# Substitutions in a minibinder against a bacterial cytoskeletal protein

The target is a polymer-forming cytoskeletal protein from bacteria.

Target sequence: MNKPQLKEEVKAFLGEGTEFNGLLSFEGTVRIDGKFEGEVVSKDTLILGESAVMNAEVSVGIIIVRGKIAGNIVASKKIEIRSEGEVIGNIKTPLLFIEEGAILDGKCEMIKKDKKVTVLPTKDNSGSEPKMTSAVAS

Starting minibinder, 84 residues: SEERRKRKEEILKKLEEEGEVKKEELSDGYEAYLFKKDGILKAIYFDKDDSFIMWIEPKNPVSFYLSDGKEYKLEKDKVTFTEQ

Modelled complex:
């Protein structure tokens, strides 16, 4: 039996070792550490823990991926893929945050139609002006 | 409070239009409302302040924790829980 603590203020938590097949619609923050197949719908936050394995169509406000998910993801506010996370499939969101080491294998559509990706400094490069097409101008 | 109660009743009205609804009182004022028709299970969960938590349609038995820290098991047409 999993002995999870609700480390975050989540309203529901599907623990490691659970298997859910079906529809989940929720409000607030829900965390999944087990296996999920089906559909997830919410205006709020879904958190996939490191042990999560998800094969689903997801439509949420925010999703934080620390486990594995395959399917189509629409996040109206943000998709965040942590270093342990793996996303396979198509994603659609106005804001995408990807930690070093994360895996994204699929197509990404940015809702704002921004042709320019906001580049964060990866090493010693700080917000260089895009006017120069050279790789770095510090 | 009163806005949450009105919304809860609106949500439950949708479920009641599909058939008979079984209310299950959980721990600490949490509630579940269950509907089963032709093998399809729908369950709606509210916390003690009439706040909507989730609506689930599982095809298999499932367990989850709510904010009261207790684990609830949903199988067929009932919800049970285990003290921690």
């Amino acid at each position: 039996m999993n002995k999870p603590q609700l480390k975050e203020e989540v309203k529901a938590f599907l623990g490691e070792g659970t298997e859910f097949n079906g529809l989940l619609s929720f409000e607030g923050t829900v965390r999944i550490d087990g296996k999920f197949e089906g559909e997830v719908v919410s205006k709020d936050t879904l958190i996939l823990g490191e042990s999560a394995v998800m094969n689903a169509e997801v439509s949420v406000g925010i999703i934080i991926v620390r486990g594995k998910i395959a399917g189509n993801i629409v996040a109206s506010k943000k998709i965040e893929i942590r270093s342990e996370g793996e996303v396979i499939g198509n994603i659609k969101t106005p804001l995408l945050f990807i930690e070093e080491g994360a895996i994204l294998d699929g197509k990404c559509e940015m809702i704002k139609k921004d042709k320019k990706v906001t580049v964060l400094p990866t090493k010693d490069n700080s917000g260089s002006e895009p006017k120069m097409t050279s790789a770095v101008a510090s | 409070s009163e806005e949450r109660r009105k919304r809860k009743e609106e949500i439950l009205k949708k479920l009641e239009e599909e058939g008979e609804v079984k209310k299950e009182e959980l721990s600490d004022g949490y509630e579940a409302y269950l509907f089963k028709k032709d093998g399809i299970l729908k369950a709606i969960y509210f916390d003690k302040d009439d706040s909507f938590i989730m609506w689930i349609e599982p095809k298999n038995p499932v367990s989850f924790y709510l904010s009261d820290g207790k684990e609830y098991k949903l199988e067929k047409d009932k919800v049970t829980f285990t003290e921690q």

All structures and binding effects described here are computed predictions, with no experimental measurement behind them.

## 1. I56Y

Replacing the binder's Ile56 with tyrosine gives a far poorer predicted binder. In the starting design, this strand 4 isoleucine rests against the target's Phe20 and Leu24, whereas the variant cannot be placed reliably on the target. A bulky ring with a polar tip probably fits this hydrophobic patch badly. The starting design remains the reference, the design to beat.

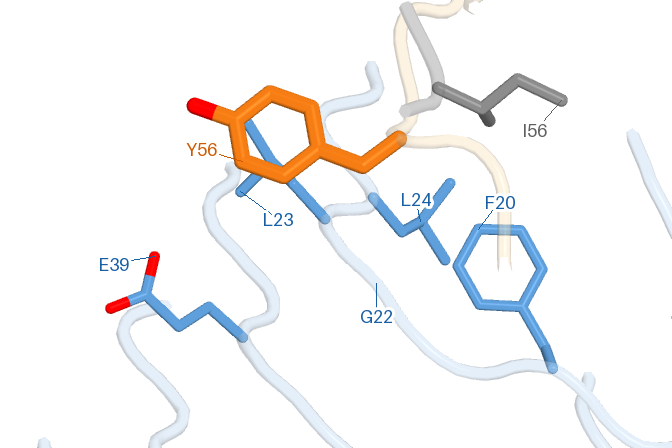
I56Y laid onto the earlier pose near target Phe20 and Leu24, with the old side chain gray, the new one orange and target residues blue. These views use one predicted model apiece and draw its polar contacts as dashes; a bond that most other predictions lack is treated as absent in the text.

## 2. P58V

P58V, further along strand 4, ranks level with the reference and is not kept. Valine covers the target's Phe20 as proline does. Binder Ser63 gains a backbone hydrogen bond to target Thr18, while contacts with target Asn21 and Leu24 are lost, so the effects may cancel.

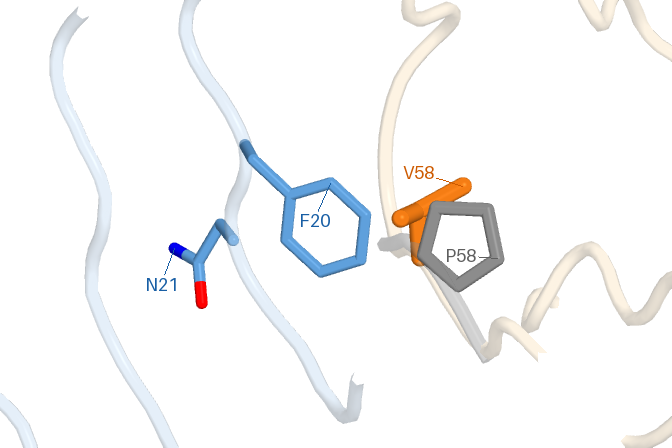
P58V beside target Phe20 and Asn21.

## 3. F35V, W55Y, P58V and Q84N

Together, F35V, W55Y, P58V and Q84N outperform the reference in silico. On strand 4, Tyr55 keeps tryptophan's backbone hydrogen bond to target Ser25 and adds packing against that residue and Leu23. Val58 still meets target Phe20, and binder positions 35 and 84 make no lasting contact. Some contacts with target Lys11 and Asn21 disappear.

The smaller ring at 55 may lie more snugly across the target strand, but no single substitution can be credited. This variant becomes the reference.

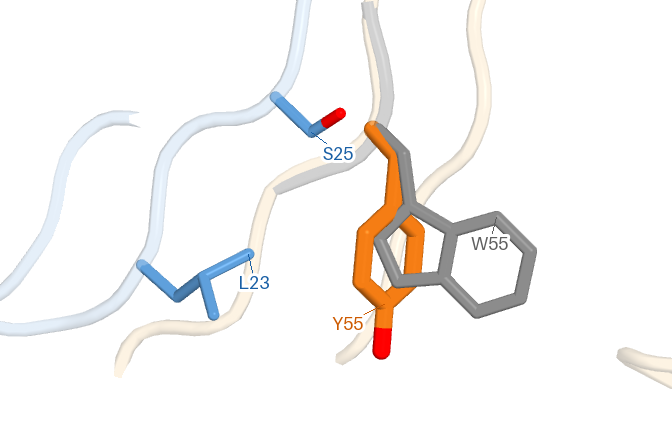
W55Y with target Leu23 and Ser25.

## 4. E57L

E57L is predicted to impair binding and is dropped. Both glutamate and leucine at this strand 4 position touch target Leu23 and pair with its backbone, so the contacts do not explain the loss. Glutamate's charge may suit a partly exposed site.

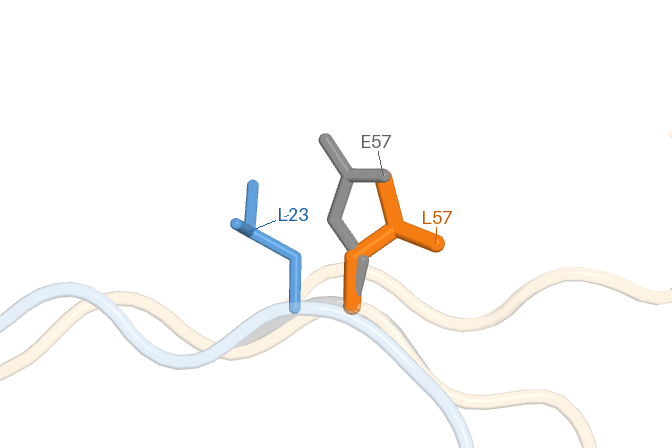
E57L next to target Leu23.

## 5. S67T

With S67T, in the loop after strand 5, the design ranks lower, and serine stays. Serine forms a hydrogen bond to the backbone of target Val10, while threonine instead leans on target Glu9 and Lys11. The added methyl group may be awkward for this loop to accommodate.

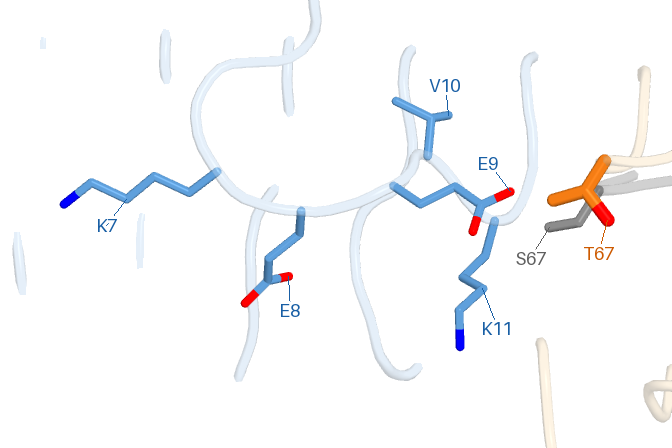
S67T near target Glu9, Val10 and Lys11.

## 6. F64M

F64M leaves predicted binding essentially unchanged and is not adopted. On strand 5, methionine preserves phenylalanine's contact with target Leu14 and also reaches Phe20. Binder Ile53 and Ser67 settle against target Lys11, and the hydrogen bond to target Val10 goes. A flexible hydrophobic chain seems able to stand in for the ring.

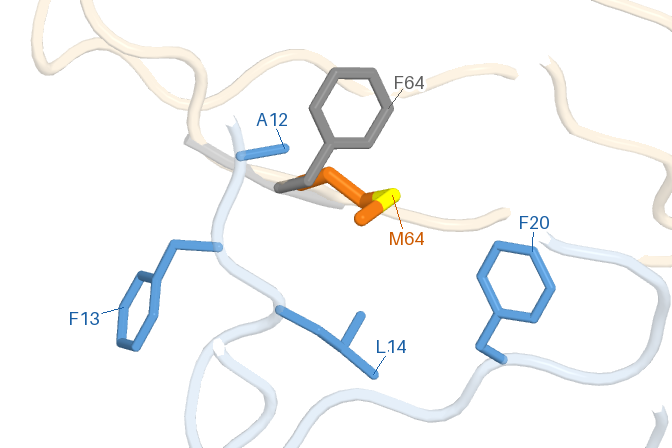
F64M among target Ala12, Phe13, Leu14 and Phe20.

## 7. E57K, V58L, F64P and L66W

The combination of E57K, V58L, F64P and L66W underperforms badly in silico and is discarded. The binder sits differently on the target. Lys57 and Leu58 keep their predecessors' partners, but Pro64 loses target Leu14, and Trp66 touches target Phe20 where leucine touched Ala12. Proline lacks a backbone NH and often disrupts strands, so it could distort strand 5, though the bulky tryptophan is another suspect.

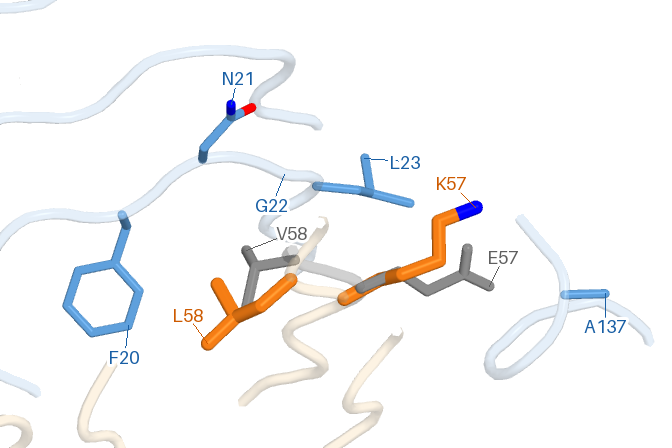
E57K and V58L near target Phe20, Asn21 and Leu23, with the old binder laid onto the new pose.

## 8. Y45F

Y45F yields a better predicted binder and becomes the reference. Position 45, on binder strand 3, has no persistent target contact with or without its hydroxyl. Elsewhere, binder Ile53 and Ser67 gain packing against target Lys11, and Ser67 gives up its bond to target Val10.

The same shifts accompany F64M without benefit, so they hardly explain the gain. Phenylalanine may instead suit the binder's own core better.

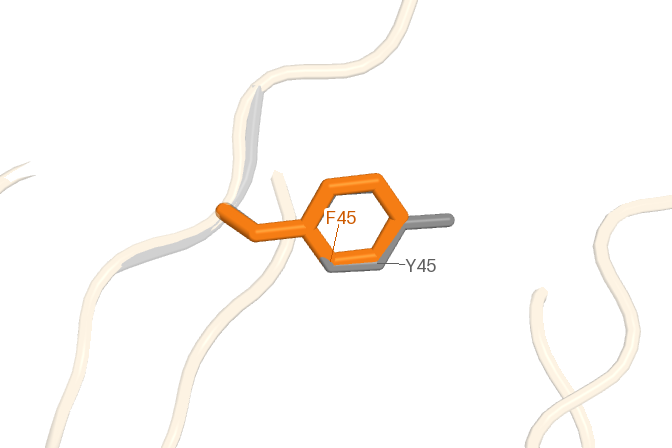
Y45F, with no target residue close enough to be drawn.

## 9. Y55F

Removing another hydroxyl through Y55F makes little difference to the ranking, so the reference keeps Tyr55. Phenylalanine retains the contacts with target Leu23 and Ser25, including the backbone bond, although binder Ile56 and Glu57 lose some packing. The hydroxyl appears dispensable here.

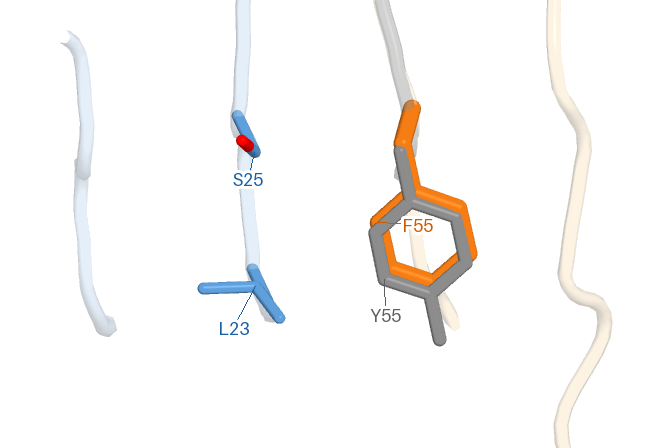
Y55F alongside target Leu23 and Ser25.

## 10. F64Y

F64Y ranks far lower than the reference and is rejected. Tyrosine still touches target Leu14, but binder Ile56 loses target Leu24 and binder Leu66 loses target Ala12. Since methionine is tolerated here, the likely problem is a polar hydroxyl pushed into hydrophobic surroundings on a rigid ring.

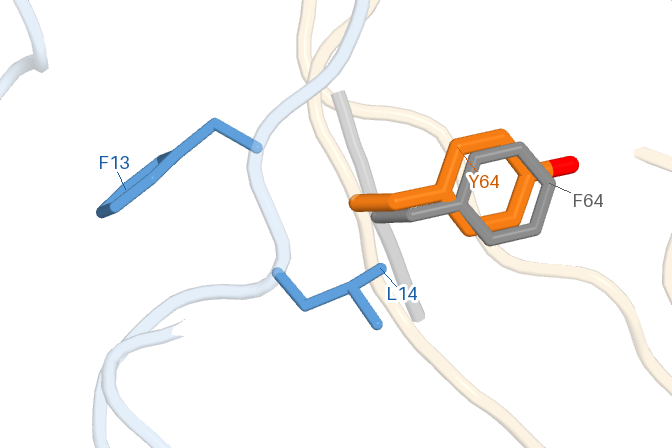
F64Y beside target Phe13 and Leu14.

## 11. V58M

The V58M variant is a poorer predicted binder, and valine is retained. Methionine gives up valine's contact with target Phe20 and only grazes Asn21. The adjoining binder loop regains hydrogen bonds to that asparagine, while binder Ile56 parts from target Leu24. With proline and valine performing alike, this site seems to prefer a compact hydrophobic residue.

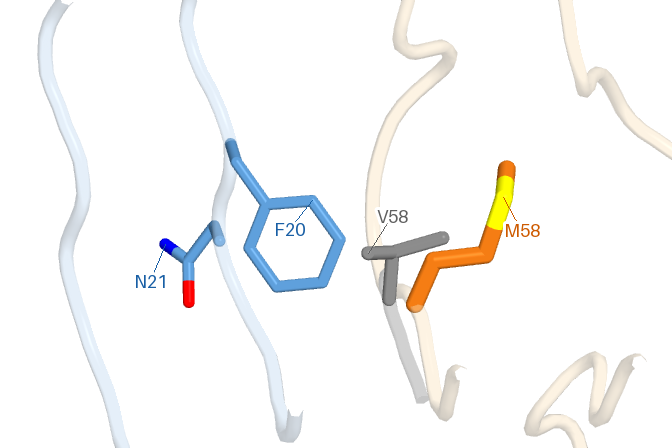
V58M with target Phe20 and Asn21.

## 12. I53L, Y55W, E57W and V62F

Introducing I53L, Y55W, E57W and V62F is predicted to impair binding severely, and none is carried forward. The backbone bonds along strand 4 survive, but Leu53 loses target Lys11 and Trp55 loses target Leu23. Trp57 keeps glutamate's contacts, while Phe62 on strand 5 reaches target Leu14 and Thr18 as well as Phe20. The larger rings may crowd the interface despite those added contacts, though their effects cannot be separated.

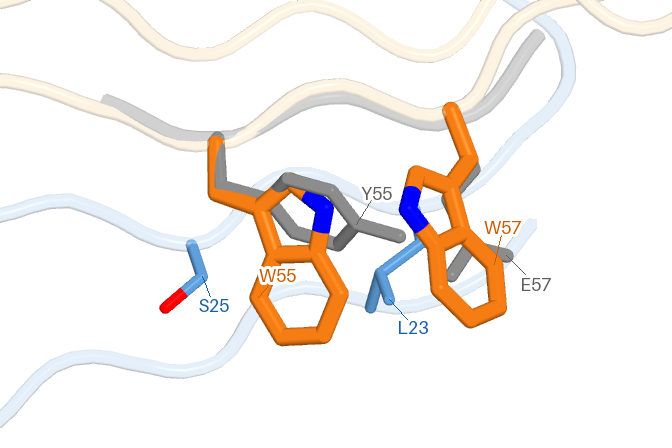
E57W and Y55W near target Leu23 and Ser25.

## 13. E57D, V62I, F64V and Y65H

A variant carrying E57D, V62I, F64V and Y65H ranks far below the reference, which stands. The shorter Asp57 holds the backbone of target Leu23 but no longer packs against it. Ile62 adds target Thr18, and Val64 and His65 still meet target Leu14 and Phe13, respectively. Elsewhere, packing with target Lys11 and Ala12 and the backbone bond to Thr18 vanish. Several smaller side chains may together loosen the fit.

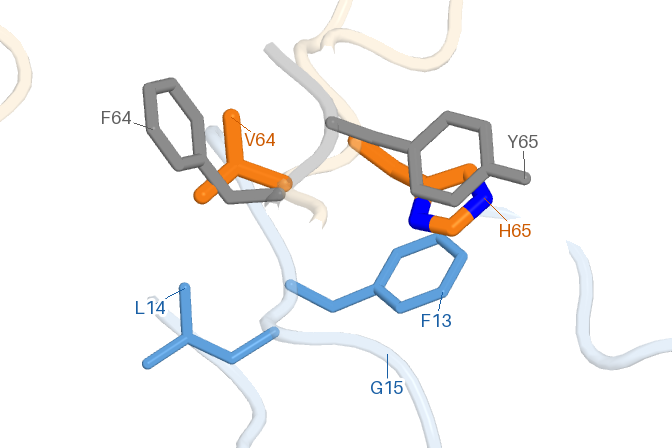
Y65H and F64V by target Phe13, Leu14 and Gly15.

## 14. E24Y, Y55I, V62K and K73E

E24Y, Y55I, V62K and K73E produce a much poorer predicted binder and are set aside. No dependable bound arrangement emerges. In the reference, binder positions 24 and 73 have no stable target partner, Tyr55 lies over target Leu23 and Ser25, and Val62 touches target Phe20. Placing lysine's charge against that phenylalanine is a plausible cause, but losing the ring at 55 could also matter.

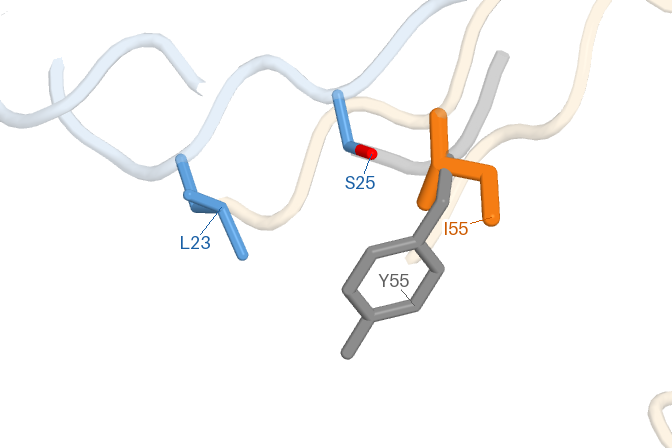
Y55I with target Leu23 and Ser25.

## 15. F52I

F52I, in the loop before strand 4, performs on a par with the reference in silico and is not kept. Phenylalanine touches target Phe26 and Glu27, whereas isoleucine reaches only Glu27. This suggests that the contact between the two aromatic residues contributes little.

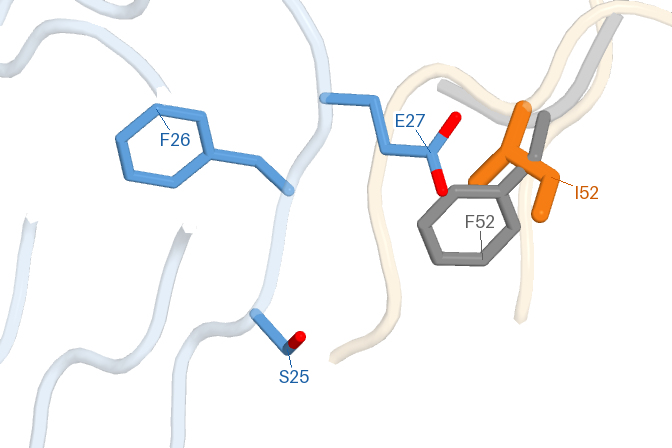
F52I near target Ser25, Phe26 and Glu27.

## 16. I53P, Y55M, V58N and S67P

With I53P, Y55M, V58N and S67P, the design greatly underperforms in silico, leaving the reference in place. Pro53 keeps the backbone bond to target Glu27 but loses Lys11, and Met55 preserves tyrosine's contacts. Asn58 trades target Phe20 for a hydrogen bond to the backbone of Asn21. Pro67 loses serine's backbone bond to target Lys11, and binder Phe52 leaves target Phe26. Lost hydrophobic packing and lost backbone pairing may both contribute.

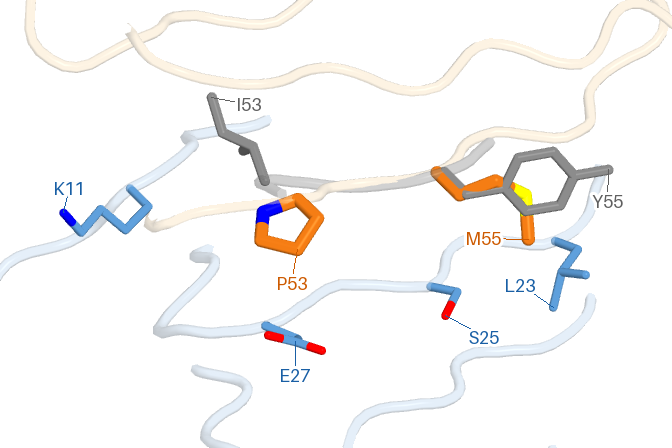
Y55M and I53P with target Lys11, Leu23, Ser25 and Glu27.

## The best design

Variant 8 is the best overall and a far better predicted binder than the start. It carries F35V, Y45F, W55Y, P58V and Q84N, and its interface is modelled with confidence.

Final sequence: SEERRKRKEEILKKLEEEGEVKKEELSDGYEAYLVKKDGILKAIFFDKDDSFIMYIEVKNPVSFYLSDGKEYKLEKDKVTFTEN

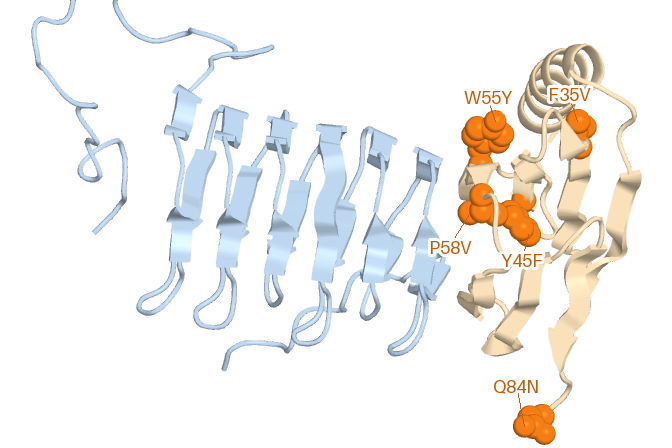
The final complex, with the target pale blue, the binder pale orange and side chains that differ from the start as orange spheres.

## What this target wants

The predictions favor a binder that pairs backbone to backbone with the target: strand 4 with target Leu23, Ser25 and Glu27, and strand 5 and the following loop with target Phe13 and Lys11. Binder Met54, Ile56, Val58, Val62, Phe64 and Leu66 cover the hydrophobic surface formed by target Ala12, Leu14, Phe20, Leu24 and Phe26. Binder Arg7 adds a salt bridge to target Glu27, though it is never varied.

On the binder, the favored choices are isoleucine at 56, compact valine or proline at 58, and phenylalanine or methionine at 64. Tyrosine or phenylalanine suits 55, glutamate suits 57 and serine suits 67, while 52 tolerates isoleucine. Away from the interface, phenylalanine is preferred to tyrosine at 45.

The predictions argue most clearly against tyrosine at 56 or 64, and also against leucine at 57, methionine at 58 and threonine at 67. A charge at 62 and new prolines at 53, 64 or 67 look risky too, although that evidence comes only from combined substitutions.